The target was the universal stress protein PHOS32-like from Haliotis, possibly a single domain of it, with the sequence: MAEKSATSGSRVVVVALDGSEFSQNAFNWYKEHIYRPDDFVIAVHSPEYHHCLNAGHERPDIKQVVDQMEQEQQKKNKMLEGFSALLSDAGMTGKVKSVIGNPGEVIVRIADEENASMIITGARGIGKIRRTLLGSVSDYIVHHSHVPVTVCRR

The starting binder was a 124-residue nanobody (VHH): QVQLQESGGGLVQAGGSLRLSCAASGRTSSINEMGWFRQAPGKEREFVAAVFLSGGRTYYADSVKGRFTISRDNAKNTVFLQMNSLKPEDTAVYYCAGSTEFFVYYKHNFMDYWGKGTQVTVSS

Modelled complex:
């Protein structure tokens, strides 16, 4: 029932990136072992929106909140440019998306919206989790994805 | 909504130079990438150059590398295309475009916002 002709003939691959070594290793593994030259690669970064934390203060003024939000935006954009460089340096066709929300839910939703053929993710993110083999984001993706998921352990 | 306004086009002799400008207005904080495309009569619109607005990383079509330079002035939400060593083959309408995403390969149907275009004519 899909009446729209998106990237006809191209395989669409979603790669979850969060700036951690695990996500970069997952990207490198995809590049070396799965990647095809016709792939359209969508690198998805999903930061959770963080309000200004009360670092001992109840209500920061509006100027402080705006300044903090601008600094966070600059950091995010710099990280996204780094992700774009990863794709460009690999000679890949694609784009980088940053969508605020719950990372696992965002990645699955984008894979559905983009009609992805697969999702590539690392087993863990920035935080270290010793109680499980999978971090919370990769665990969500594995359980809720409608397409194949490759989880790279290292 | 975002509006893009080009300026700087015109007639120039082969070997000459022109500088195009594109001013963005409206909700420009959502724009992450701006660039230039061109369309010659009877041809499809093609990518020329793009720049990421936050970090300044640039991309160029092979046909213009070394001759054209894209740059930005974030204080004025303006992007420039310096075109040197112009050839008759560079004759086209040049369109400014903007995207809310970070593309690493460029087709016109990926850009969210477009200007009305400015004519560049390079005479022999």

The site comprised a helical stretch of the target from Asn77 to Asp89, the loop from Gly91 to Thr93 and the strand from Gly94 to Val96, together with Phe40 on another strand and Lys4 to Ala6 near the N-terminus. Residues were numbered sequentially along each chain, not by an antibody scheme. All structures and changes in binding were computed rather than measured. Each mutant was made from, and compared with, the working design, meaning the best one so far. At the outset this was the starting nanobody, which could not be placed reliably on the target.

## Mutant 1: positions 103 and 104

Introducing Phe103Tyr/Val104Ser into CDR3 raised the predicted affinity, and both substitutions were carried forward. A defined pose emerged, with Tyr103 lying against target Lys95 and hydrogen bonding through its backbone to Ser84. Binder Ser104 nestled against Leu87 and Thr93, hydrogen bonded to the Met92 backbone and paired main chain to main chain with Gly94. A small hydroxyl side chain plausibly suited this exposed backbone, although neither substitution could be credited alone.

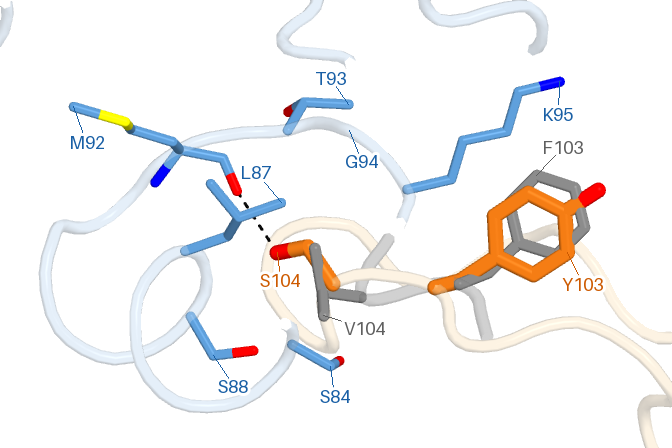
Phe103Tyr/Val104Ser is shown with old side chains in gray, new ones in orange and target residues, including Ser84, Met92, Gly94 and Lys95, in blue. Dashes in these pictures mark polar contacts in a single prediction; the text goes by what most predictions agree on, which may be fewer bonds.

## Mutant 2: positions 104 and 106

Modelling placed Ser104Tyr/Tyr106Phe far below the working design. No reliable pose remained, so the hydrogen bonds of Ser104 and the contact of Tyr106 with target Gly91 had no counterparts. A ring may have been too bulky for the serine's niche, but the hydroxyl removed at 106 could also have mattered.

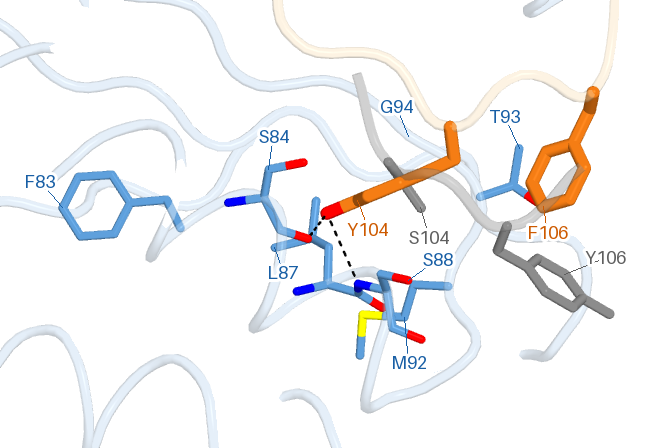
Ser104Tyr/Tyr106Phe is shown near target Leu87, Met92, Thr93 and Gly94.

## Mutant 3: positions 57 and 104

As a result of Arg57Thr/Ser104Asn, much predicted affinity was lost. The pose again became uncertain. Arg57, in CDR2, had rested on target Ala85 and formed a salt bridge with Asp89, which a short, neutral threonine could not reproduce. Asparagine also demanded more room than Ser104, so either change might have been responsible.

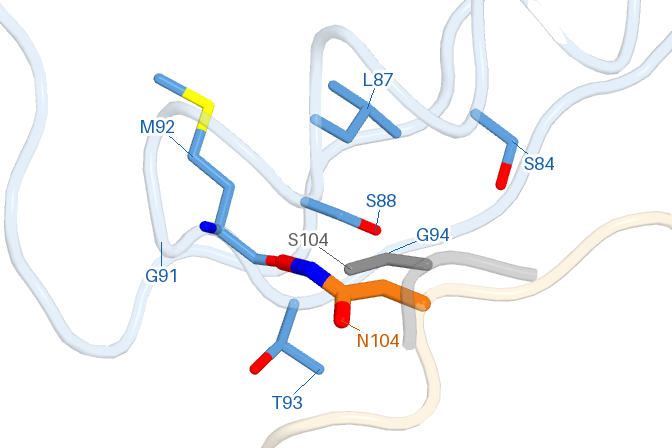
Ser104Asn is shown near target Leu87, Met92 and Gly94.

## Mutant 4: positions 52 and 110

Relative to the working design, Phe52Ser/Phe110Tyr was predicted to bind far worse. It too lacked a dependable pose. Phe52, in CDR2, had covered target Glu81 and Ser84, while Phe110, in CDR3, had touched Ala6. Serine removed most of the nonpolar surface at 52, a plausible cause that this pair could not isolate.

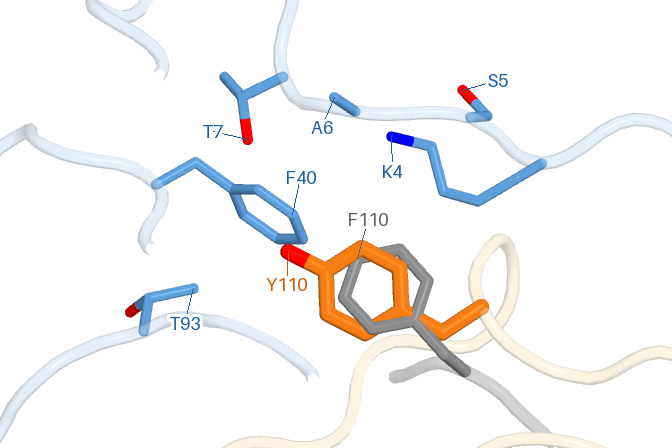
Phe110Tyr is shown near target Ala6, Phe40 and Thr93.

## Mutant 5: position 105

With Tyr105Lys, predicted binding improved, and the lysine joined the working design. The CDR3 tyrosine had only grazed target Ser88, whereas lysine lay along Thr93 and hydrogen bonded to the Gly91 backbone. Its flexible chain and terminal amine appeared well matched to the loop just beyond the helix. Binder Ser104 also gained a backbone hydrogen bond to Ser88, and Phe110 reached Thr93.

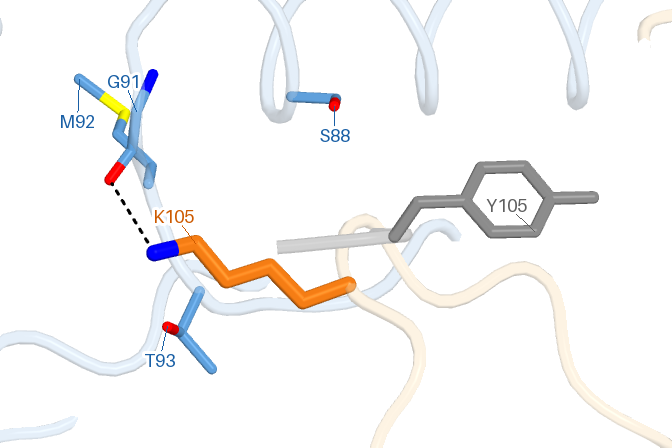
Tyr105Lys is shown near target Ser88, Gly91 and Thr93.

## Mutant 6: position 110

Introducing Phe110Leu lowered the predicted affinity. Phenylalanine had spanned target Ala6, Phe40 and Thr93, but leucine retained only Phe40. Hydrophobicity alone seemed insufficient here, perhaps because this patch called for the breadth of a ring.

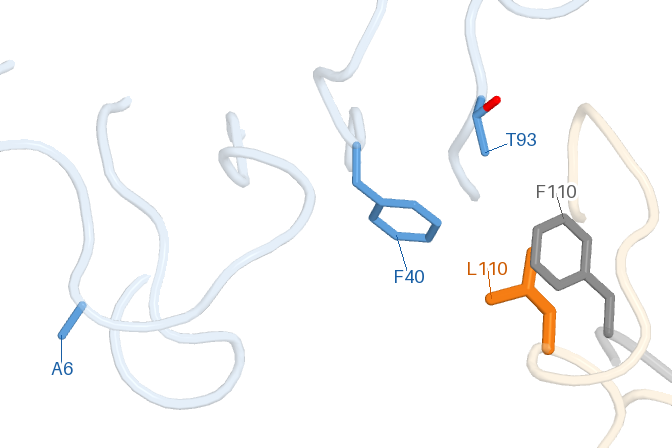
Phe110Leu is shown near target Ala6, Phe40 and Thr93.

## Mutant 7: position 110

Modelling placed Phe110Tyr about level with the working design, and phenylalanine was kept. Tyrosine left target Ala6 and merely brushed Phe40 and Thr93, while binder Phe102 gained contact with Val96. That gain may have offset the looser fit. The tolerance of tyrosine pointed to Phe52Ser as the likelier liability in mutant 4.

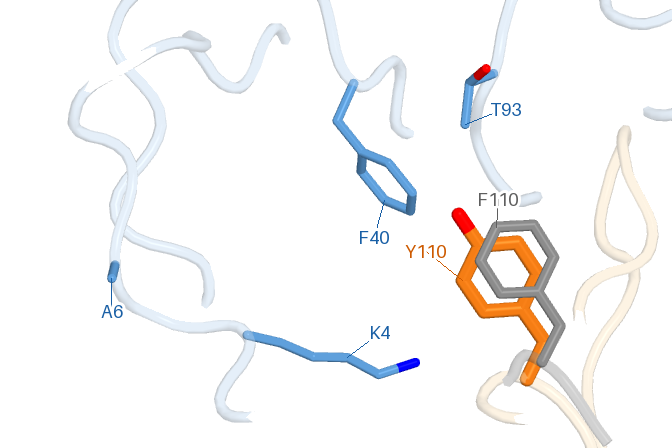
Phe110Tyr is shown near target Lys4, Ala6, Phe40 and Thr93.

## Mutant 8: position 109

As a result of Asn109Glu, predicted affinity was neither appreciably gained nor lost, and asparagine stayed. This CDR3 residue exchanged a glancing contact with target Ala6 for one with Lys4. No salt bridge formed despite the opposite charges, suggesting a position at the rim of the interface.

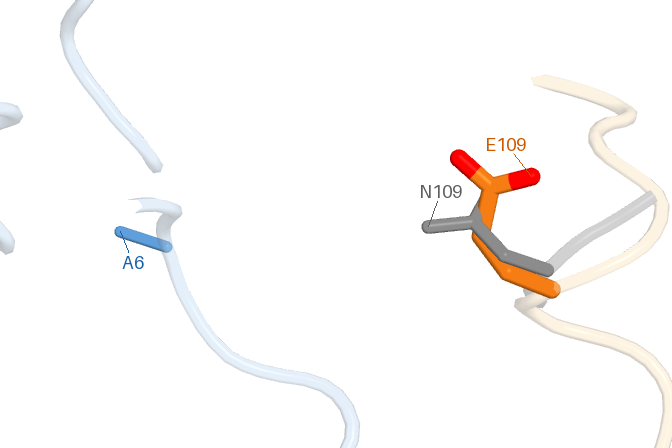
Asn109Glu is shown near target Ala6.

## Mutant 9: position 52

Relative to the working design, Phe52Leu was predicted to bind better, and it was adopted. Leucine kept the contact with target Glu81 but gave up Ser84, and the backbone hydrogen bond from binder Tyr103 to Ser84 disappeared. These losses did not explain the gain. Possibly a smaller side chain that was still hydrophobic, unlike the earlier serine, sat more comfortably against the helix.

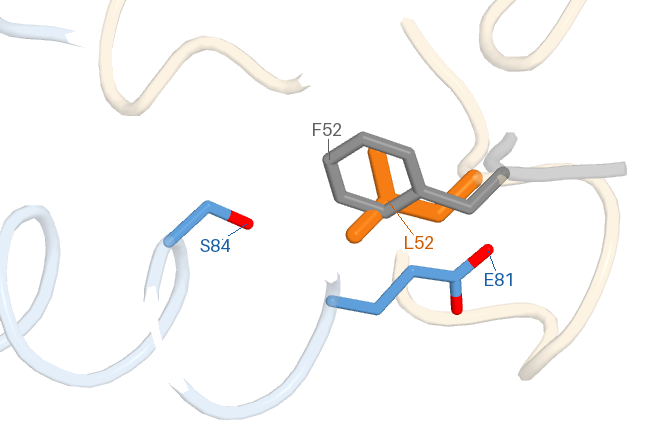
Phe52Leu is shown near target Glu81 and Ser84.

## Mutant 10: position 102

With Phe102Trp, predicted binding weakened sharply. Phe102, in CDR3, had bridged target Asn77, Leu80 and Glu81 on the helix and Val96 on the strand, also pairing with the Val96 backbone. Tryptophan kept all of this except Asn77, but binder Ser54 lost its backbone hydrogen bond to Glu81, Tyr59 left Ser88 and Lys105 packed less against Gly91. The larger ring may have shifted both binder loops.

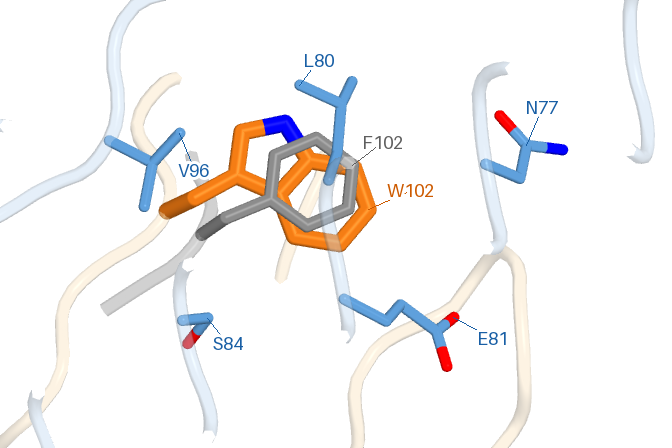
Phe102Trp is shown near target Asn77, Leu80, Glu81 and Val96.

## Mutant 11: position 105

Introducing Lys105Leu greatly lowered the predicted affinity. Leucine lay against target Gly91, Met92 and Thr93 as lysine had, but could not donate a side-chain hydrogen bond to the Gly91 backbone. Since tyrosine had also lacked this bond, the value of lysine probably lay in its well-placed amine.

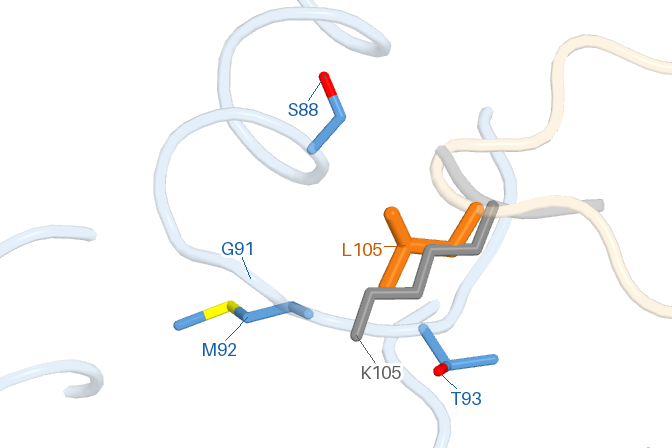
Lys105Leu is shown near target Gly91, Met92 and Thr93.

## Mutant 12: positions 104 and 110

Modelling placed Ser104Thr/Phe110Tyr far below the working design. Threonine preserved most of the serine's contacts but not its backbone hydrogen bond to target Ser88, and Tyr110 rested only on Ala6. Binder Lys105 lost its bond to Gly91, Tyr59 left Ser88 and Phe102 left Asn77. A new salt bridge from binder Glu101 to Lys95 did not compensate. As Tyr110 had been tolerated earlier, crowding by the threonine methyl was the likelier cause.

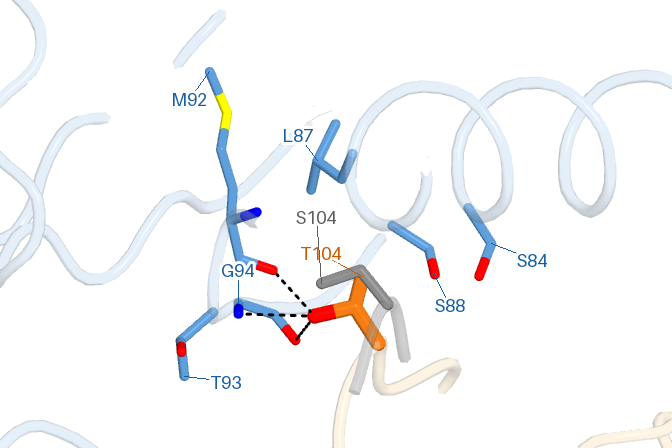
Ser104Thr is shown near target Leu87, Ser88, Met92 and Gly94.

## Mutant 13: position 57

As a result of Arg57Thr alone, predicted affinity fell steeply. The salt bridge to target Asp89 and the contact with Ala85 gave way to a faint touch on Glu81. Binder Tyr59 and Ser104 lost interactions with Ser88, and Phe102 with Asn77, despite new hydrogen bonds from Tyr103 and Lys105. The arginine's reach and charge thus appeared to secure CDR2 on the helix, and their removal may have sufficed to undermine mutant 3.

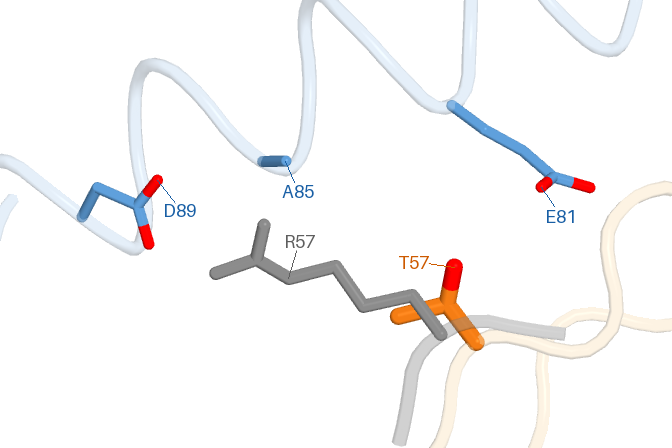
Arg57Thr is shown near target Glu81, Ala85 and Asp89.

## Mutant 14: position 110

Relative to the working design, which now carried Leu52, Phe110Tyr was predicted to bind about the same and was not adopted. Tyrosine kept target Ala6 but not Phe40 or Thr93, and binder Lys105 loosened against Gly91 and Met92 while retaining its hydrogen bond. An aromatic ring seemed to matter more than its exact contacts. This result also implicated Ser104Thr more firmly in mutant 12.

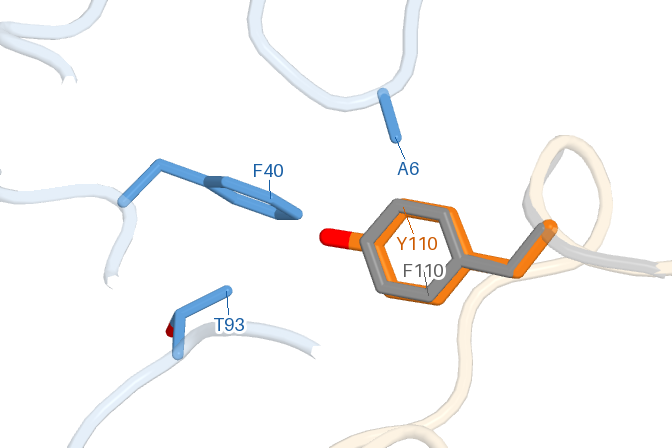
Phe110Tyr is shown near target Ala6, Phe40 and Thr93.

## Mutant 15: position 102

With Phe102Val, predicted binding weakened. Valine maintained the backbone pairing with target Val96 but none of the ring's packing. In CDR2, Ser54, Arg57 and Tyr59 lost interactions with the helix, although binder Glu101 formed a salt bridge with Lys95 and Tyr103 reached Phe40. Taken with tryptophan, this suggested a space between helix and strand sized for phenylalanine.

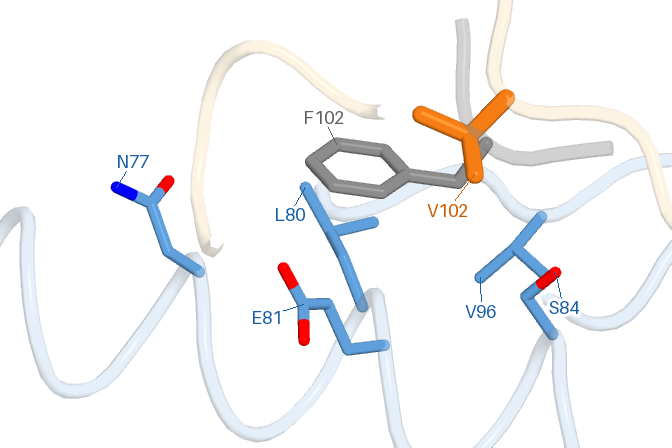
Phe102Val is shown near target Asn77, Leu80, Glu81 and Val96.

## Mutant 16: position 56

Introducing Gly56Leu into CDR2 sharply lowered the predicted affinity. Glycine had skimmed target Glu81, and leucine did no more than skim Lys78. Binder Ser54 and Tyr103 gained hydrogen bonds, but Gly55 lost its backbone bond to Glu81, Arg57 its salt bridge and Tyr59 its contact with Ser88. Glycine may have permitted a loop conformation that leucine could not adopt.

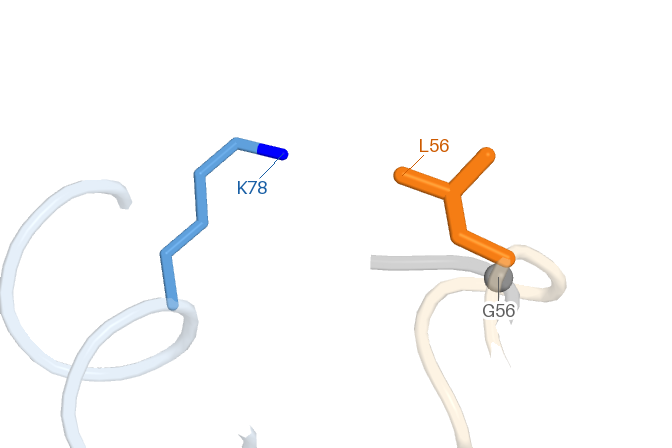
Gly56Leu is shown near target Lys78.

## Mutant 17: position 59

Modelling placed Tyr59Arg far below the working design. The CDR2 tyrosine had lain against target Ser88, whereas arginine hydrogen bonded to Ser84. Binder Arg57 lost its salt bridge, and Ser54 and Phe102 lost interactions with Glu81, while Glu101 and Tyr103 gained contacts elsewhere. Removing the flat ring, or adding a positive charge near Arg57, may have unseated the loop.

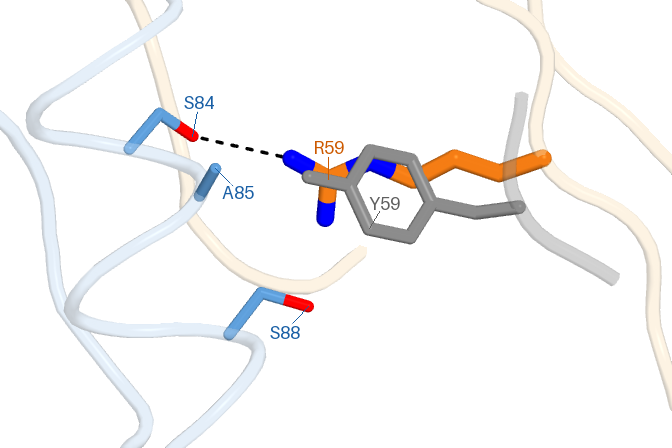
Tyr59Arg is shown near target Ser84, Ala85 and Ser88.

## The resulting design

The best design overall was mutant 9, carrying Phe52Leu/Phe103Tyr/Val104Ser/Tyr105Lys. It had a confidently modelled interface and was predicted to bind far better than the starting nanobody. Its sequence was: QVQLQESGGGLVQAGGSLRLSCAASGRTSSINEMGWFRQAPGKEREFVAAVLLSGGRTYYADSVKGRFTISRDNAKNTVFLQMNSLKPEDTAVYYCAGSTEFYSKYKHNFMDYWGKGTQVTVSS

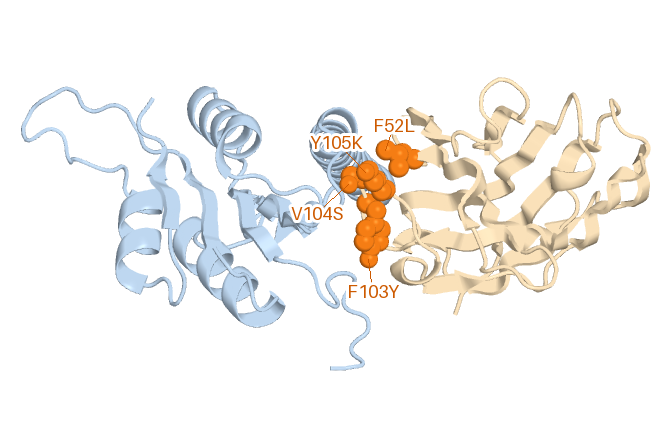
The whole final complex is shown with the target in pale blue, the binder in pale orange and the side chains that differ from the start as orange spheres.

The predictions favored a binder that held the target helix with CDR2 while CDR3 engaged the adjoining loop and strand. In CDR3, they favored phenylalanine at 102 between Leu80 and Val96, a small serine at 104 bonding to the Met92 and Gly94 backbone, lysine at 105 reaching Gly91, and an aromatic ring at 110. Tyr103 lay on Lys95, though its contribution was never isolated. In CDR2, they favored a medium-sized hydrophobic residue at 52, glycine at 56, arginine at 57 opposite Asp89 and tyrosine at 59 against Ser88, with the Ser54 and Gly55 backbone bonded to Glu81.

The changes to avoid, on these predictions, were added bulk at 56 or 104, a larger or smaller side chain at 102, leucine at 105 or 110, arginine at 59, loss of the long, charged side chain at 57 and probably serine at 52. Extra polar contacts, such as those from binder Glu101 to Lys95 or Tyr103 to Ser84, did not make up for a disturbed fit of CDR2 against the helix.